Substitutions in a minibinder against FAD assembly factor SdhE

The starting design is an 81-residue minibinder that lays its second helix against a mostly helical surface of FAD assembly factor SdhE from Anaplasmataceae. All structures and binding effects described here are inferred by computation, not observed in experiments.

Target sequence: MNELLVKRKKLLYRSLHRGCKEMDIILGNFASHYIHLLSSEDIDKYETIVSTNDHQLYKYIIGQDPIPQYLDNSIMKNIISFNESLVRSKLLA

Starting design: NDDDEELRTPAQFARAEMRHIPSISDPMRLRLLHDNMMERAVAAARAAGNPGARPGDVTRSQLLQAFRELVRDVREAAASQ

Predicted structure:
């Protein structure tokens, strides 16, 4: 029984099952690629992000609203960069 | 005492040992794996009696063990999907 492994699996599930299609795609793909690579400190950062309302979170990720200080961390920056790559690969495919 | 090619910089060590992890060419994966490996090694050093341990205080053995555990966890997660 590994508490961190269980937490990673729960966060992956929550990332794949959002109430919003765009957030399903962004967080579901991010977690599928990276969740088991995140350190315990980074998992705590990601959990805080995943716990944020989808409507607000999407606006933060696409740069429509400024990111509040409690979400302004390295994992949020990684998610934004990841989403830019996703958008770029769709436009350049 | 082991002086073979496993004794390299953390980045070189991580690349050499991560060739069995899917999608290792992704720069974000490399950064996340390095940070995770270092966090594990620092935690091991702190548990071994240095609660103020920093990345510079970890031993090569702590780094290697941290990396082996990380690779094992990643492989097990991939196999369980």
């Amino acid at each position: 029984m590994n508490e961190l492994l269980v937490k990673r699996k729960k966060l992956l599930y929550r990332s794949l099952h959002r109430g919003c299609k765009e957030m399903d795609i962004i967080l579901g793909n991010f977690a599928s690629h990276y969740i088991h690579l995140l350190s315990s400190e980074d998992i705590d950062k990601y959990e805080t992000i995943v716990s944020t309302n989808d409507h607000q979170l999407y606006k933060y990720i696409i740069g429509q609203d400024p990111i509040p200080q409690y979400l302004d961390n390295s994992i949020m920056k990684n998610i934004i960069s990841f989403n830019e790559s996703l958008v770029r690969s769709k436009l350049l495919a | 005492n082991d002086d073979d090619e496993e004794l390299r910089t953390p980045a070189q060590f991580a690349r050499a040992e991560m060739r069995h992890i899917p999608s290792i060419s992704d720069p974000m994966r490399l950064r996340l794996l390095h940070d995770n490996m270092m966090e594990r090694a620092v935690a091991a050093a702190r548990a071994a009696g240095n609660p103020g341990a920093r990345p510079g205080d970890v031993t090569r053995s702590q780094l290697l063990q941290a990396f082996r555990e990380l690779v094992r966890d990643v492989r097990e997660a991939a196999a369980s999907q």

Binder residues Asp26, Met28, Arg29 and Leu32 gather around target Tyr34. Further along the second helix, Asn36 and Glu39 hydrogen-bond to the target backbone between Leu37 and Glu41, while Val74 and Ala77 of the third helix rest against target His36. Every substitution is made in the binder, and each design is compared with the working design, the best one up to that point.

The first design changes aspartate 26 to tryptophan and leucine 32 to histidine, and predicted binding is weaker. Asp26, in a loop, ordinarily hydrogen-bonds to target Tyr34, and Leu32 lies against target Tyr34 and Leu38. The variant cannot be placed reliably, and either substitution could be responsible.

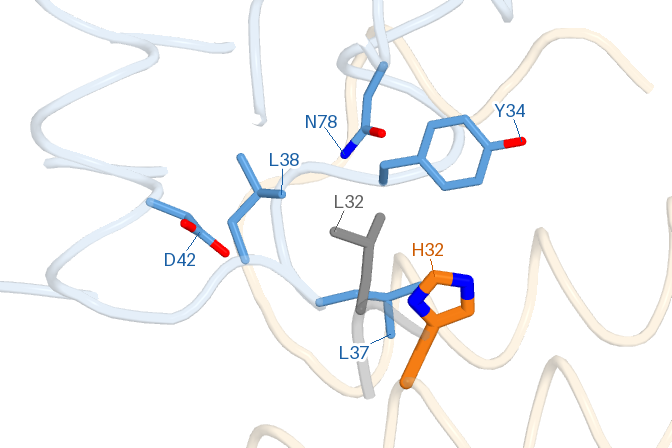
Leucine 32 to histidine, overlaid on the earlier pose, with the old side chain gray, the new one orange and target residues, including Tyr34 and Leu38, blue. Dashes in these pictures mark polar contacts in a single prediction; the text follows the consensus of the predictions, so the two can differ.

With arginine 29 to tyrosine and alanine 77 to tryptophan, predicted binding is much stronger. Tyr29 trades a hydrogen bond to the backbone of target His33 for one to His36. Where Ala77 meets only target His36, Trp77 also reaches Leu5, Arg8, Lys9, Leu12 and Ile35. Its broad ring plausibly suits these aliphatic groups and the hydrocarbon stems of the basic residues, although the two substitutions are not separated here. This becomes the working design.

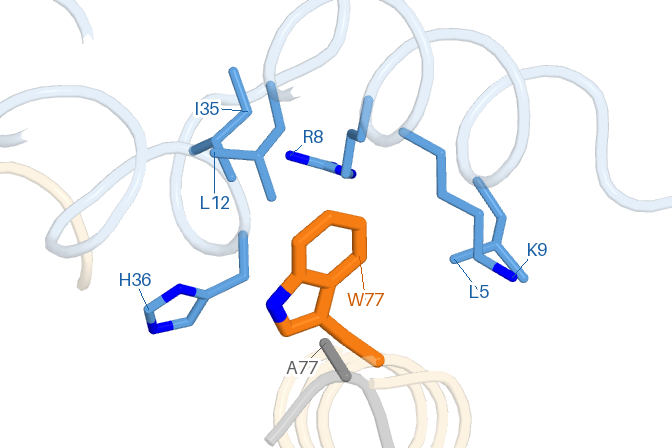
Alanine 77 to tryptophan, with target Leu5, Arg8, Lys9, Leu12, Ile35 and His36.

Changing tyrosine 29 to alanine is predicted to be advantageous and is carried forward. Ala29 still touches target Tyr34 but gives up His36 and Leu37. Meanwhile, binder Arg31 gains a hydrogen bond to target Asn78, and binder Asn36 gains one to the backbone of target Leu38. A small side chain may let the helix settle better. Since Tyr29 is dispensable, Trp77 probably accounts for the preceding gain.

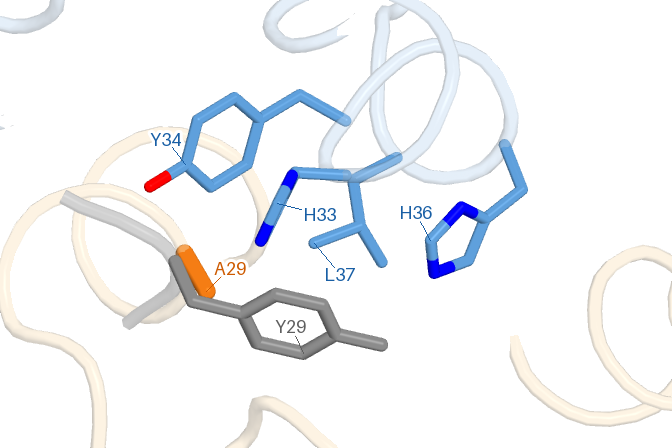
Tyrosine 29 to alanine, with target His33, Tyr34, His36 and Leu37.

Glutamate 17 to phenylalanine, together with aspartate 26 to proline, is predicted to be severely damaging. Glu17, in the first helix, has no lasting target contact, whereas proline cannot reproduce the hydrogen bond from Asp26 to target Tyr34. No dependable bound arrangement emerges, so the cause remains uncertain.

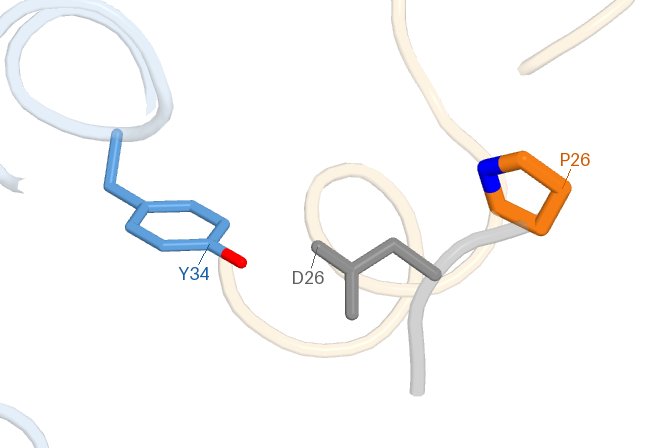
Aspartate 26 to proline, overlaid on the earlier pose beside target Tyr34.

The next design combines leucine 32 to glutamate with arginine 40 to proline, and predicted binding is far weaker. Its position on the target is unresolved. Glutamate would bring charge into the nonpolar contact with target Tyr34 and Leu38. Proline removes a positive charge near target Arg8 but may distort the second helix.

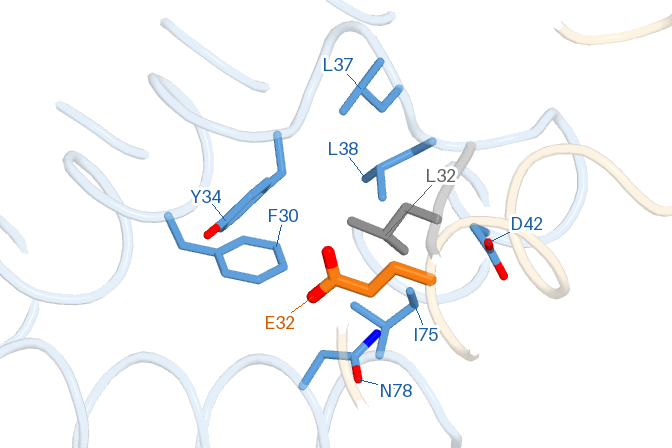
Leucine 32 to glutamate, overlaid on the earlier pose near target Phe30, Tyr34, Leu38 and Asp42.

Methionine 28 to serine makes predicted binding much weaker. In the working design, Met28 extends from the second helix to target Tyr34, Asn78 and Phe82. Serine reaches only Tyr34, which suggests that it is too short and polar to fill this site.

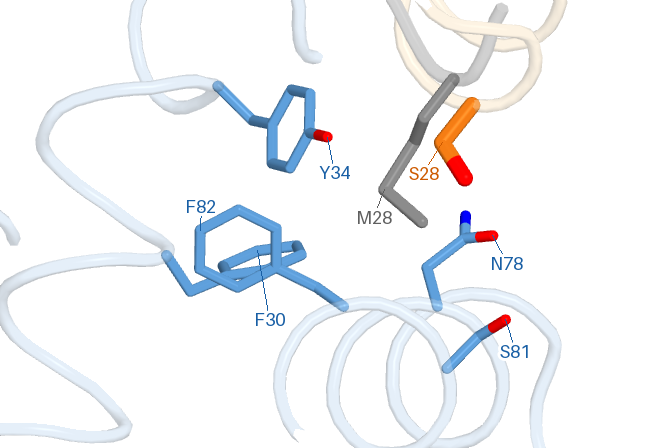
Methionine 28 to serine, with target Tyr34, Asn78 and Phe82.

A change of glutamate 39 to tyrosine is predicted to be highly damaging. Despite the like charge of nearby target Glu41, binder Glu39 hydrogen-bonds to target Ser39 and the backbone of Ser40 and Glu41. A carboxylate suits the exposed amide groups at the start of a helix, a role tyrosine probably cannot fill, though the variant yields no trustworthy placement.

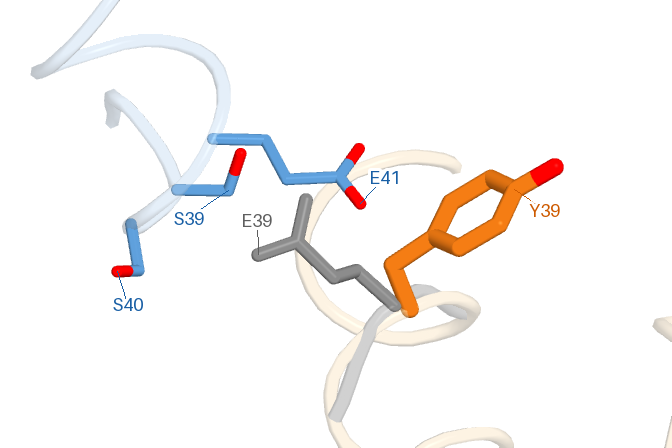
Glutamate 39 to tyrosine, overlaid on the earlier pose beside target Ser39, Ser40 and Glu41.

Glutamate 76 to glutamine is predicted to be tolerated, with no clear change, and the working design stays as it is. Either side chain touches target Leu5 from the third helix, so the charge appears to matter little.

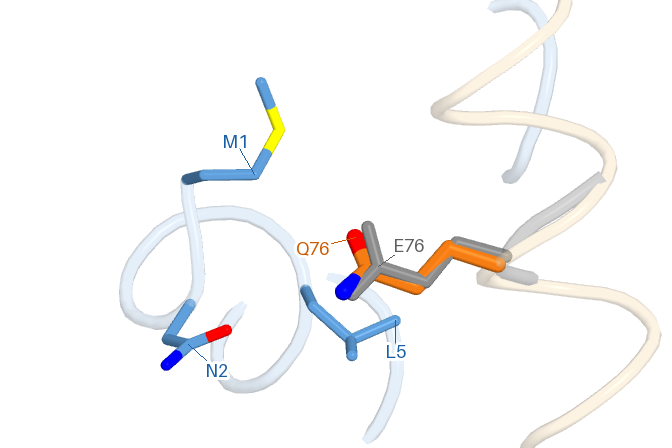
Glutamate 76 to glutamine, with target Met1, Asn2 and Leu5.

When methionine 28 to threonine is paired with aspartate 73 to threonine, predicted binding is far weaker. Thr28 keeps target Tyr34 but loses Asn78 and Phe82. Binder position 73 merely grazes the target, at Asn2 before and Arg8 after. The resemblance to the serine design makes position 28 the likelier cause.

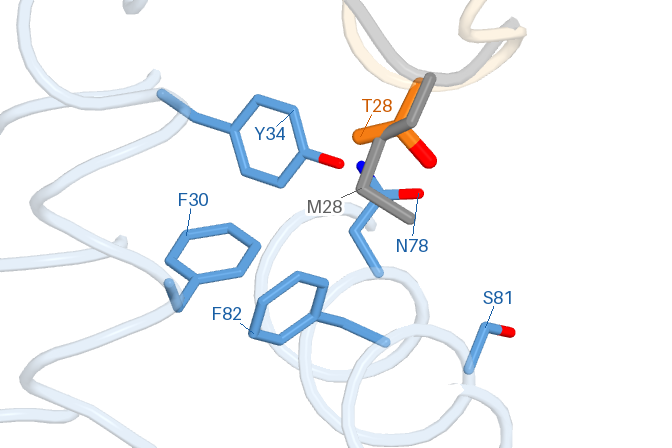
Methionine 28 to threonine, with target Tyr34, Asn78 and Phe82.

Asparagine 36 to tryptophan is predicted to be very damaging. The small amide hydrogen-bonds to the backbone of target Leu37 and Leu38. Tryptophan touches target Arg8, Leu37 and Ser39 but forms neither bond, and binder Glu39 loses its bonds to the target backbone too. Added bulk seems a poor exchange for these polar contacts.

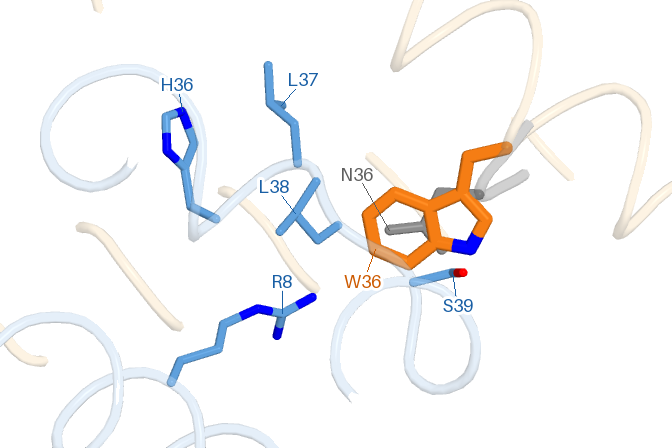
Asparagine 36 to tryptophan, with target Arg8, Leu37, Leu38 and Ser39.

For methionine 28 to phenylalanine, predicted binding is much weaker. The ring retains target Tyr34 and Phe82 and adds Ser81 and Ser85, but leaves Asn78. Binder Asn36 and Glu39 also lose some of their bonding to the target backbone. Hydrophobicity alone appears insufficient, perhaps because a rigid ring shifts the helix where flexible methionine fits.

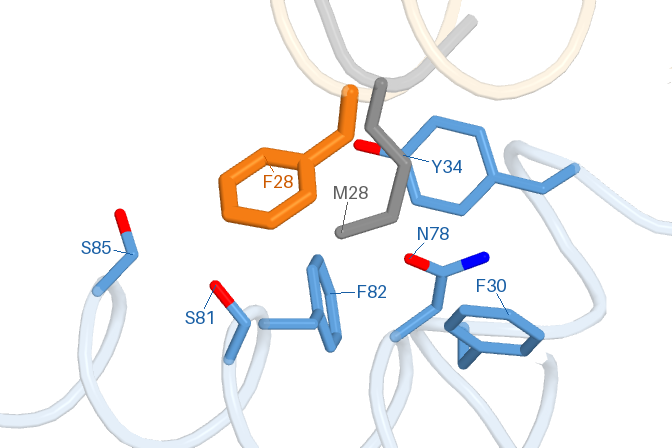
Methionine 28 to phenylalanine, with target Tyr34, Asn78, Ser81, Phe82 and Ser85.

Aspartate 26 to proline, now on its own, is predicted to be damaging. Pro26 has no steady contact with the target, and a new contact between binder Ile21 and target His33 apparently does not make up for the lost hydrogen bond to Tyr34.

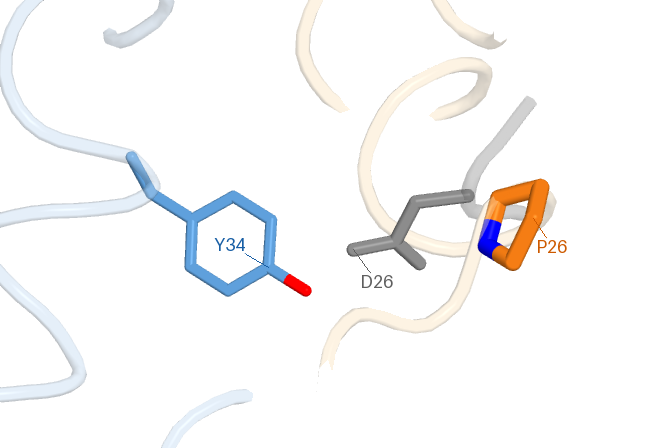
Aspartate 26 to proline, with target Tyr34.

Isoleucine 21 to alanine plus glutamate 76 to leucine leaves predicted binding about the same, and neither is retained. The binder gives up a glancing contact from loop residue Ile21 to target His36, as well as that of Glu76 with target Leu5. Both seem peripheral.

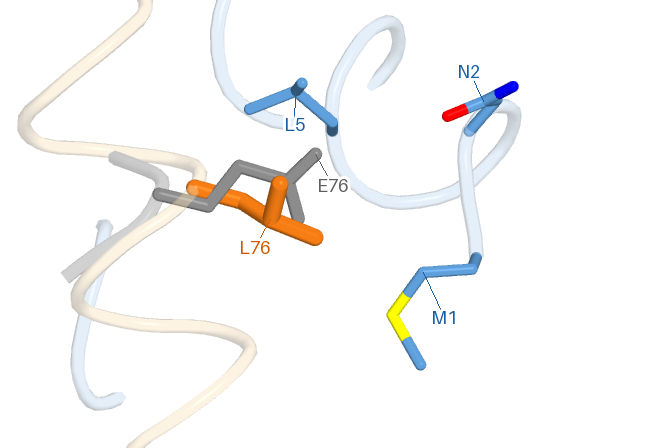
Glutamate 76 to leucine, with target Met1, Asn2 and Leu5.

Changing methionine 28 to glutamate is predicted to be severely damaging. Although similar in length to methionine, glutamate touches only target Tyr34, losing Asn78 and Phe82. Its charge is probably unwelcome between the target's aromatic rings.

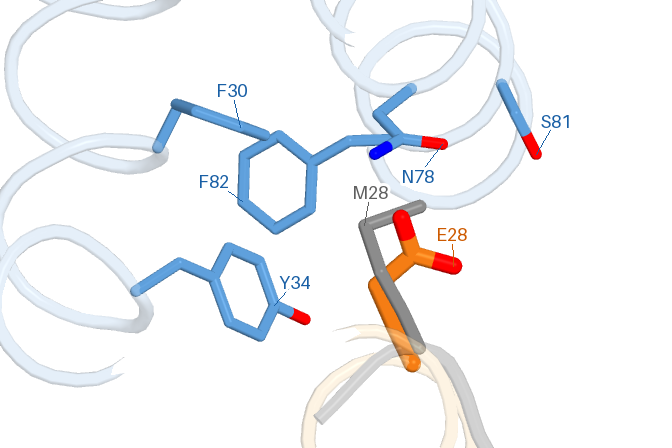
Methionine 28 to glutamate, with target Phe30, Tyr34, Asn78 and Phe82.

With leucine 33 to alanine and aspartate 35 to arginine, predicted binding is stronger, and both enter the working design. Neither replaced residue of the second helix has a persistent target contact at this stage. Ala33 only brushes target Leu37, but Arg35 forms a salt bridge with target Asp42 and a hydrogen bond to Asn78. The complementary charge is the likelier source of the gain, which comes even though binder Glu39 loses its bonds to the target backbone.

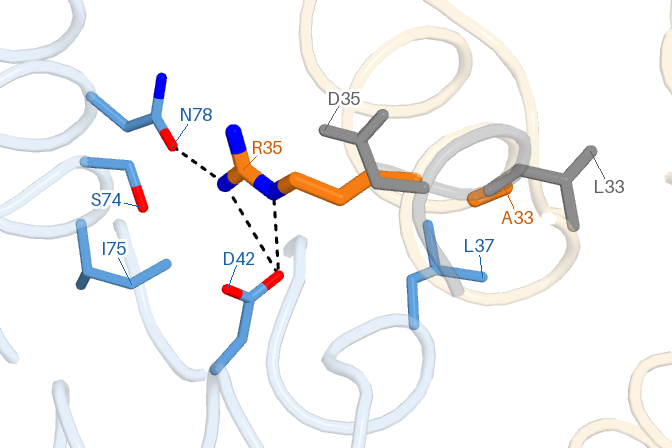
Aspartate 35 to arginine and leucine 33 to alanine, with target Leu37, Asp42 and Asn78.

Glutamate 17 to phenylalanine, this time alone, is predicted to be advantageous and is kept. Phe17 makes only faint contact with target Leu37, and some contacts elsewhere disappear, including that of binder Met28 with target Phe82. The contacts do not explain the improvement.

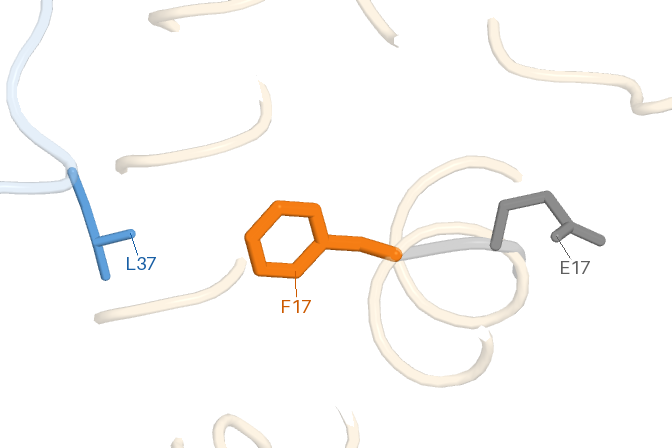
Glutamate 17 to phenylalanine, with target Leu37.

Aspartate 26 to glutamate with glutamine 81 to isoleucine is predicted to be neutral, and the pair is not adopted. Glu26 preserves the hydrogen bond and packing with target Tyr34, suggesting that either carboxylate serves. At the binder's end, Ile81 drops marginal contacts with target Lys9 and Leu12, while neighbouring Ser80 gains hydrogen bonds to that lysine.

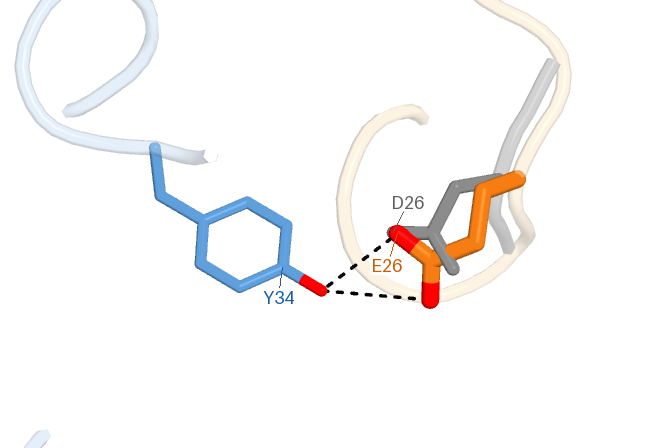
Aspartate 26 to glutamate, with target Tyr34.

The best design overall differs from the start by carrying Phe17, Ala29, Ala33, Arg35 and Trp77. Its predicted binding is much stronger than that of the starting design, and its interface is modelled with confidence, with binder Glu39 again bonded to the target backbone.

Final design: NDDDEELRTPAQFARAFMRHIPSISDPMALRLAHRNMMERAVAAARAAGNPGARPGDVTRSQLLQAFRELVRDVREWAASQ

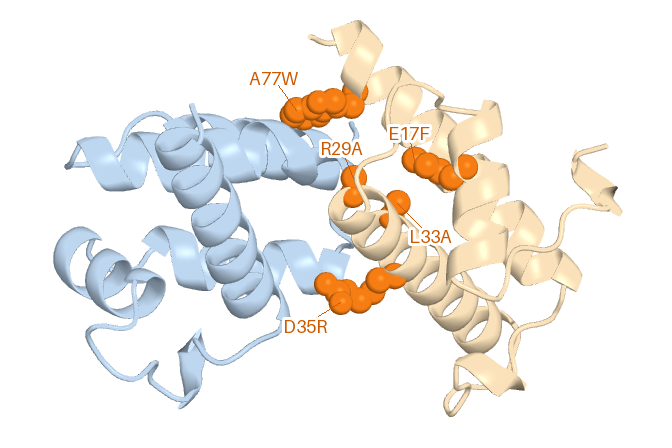
The whole final complex, with the target pale blue, the binder pale orange and the side chains that differ from the start as orange spheres.

Against this target, the predictions favor a binder that surrounds target Tyr34 with a carboxylate at position 26, a flexible methionine at 28, a small residue at 29 and, on less direct evidence, leucine at 32. They favor Asn36 and Glu39 as partners for the target backbone from Leu37 to Glu41. A large aromatic residue at binder position 77 and a positive charge at 35, facing target Asp42, also appear useful, though neither is tested alone. Phenylalanine at binder position 17 is favored for unclear reasons, and position 76 is permissive. The changes to avoid are short, charged or rigid aromatic replacements for Met28, bulky rings at 36 or 39, and proline at 26.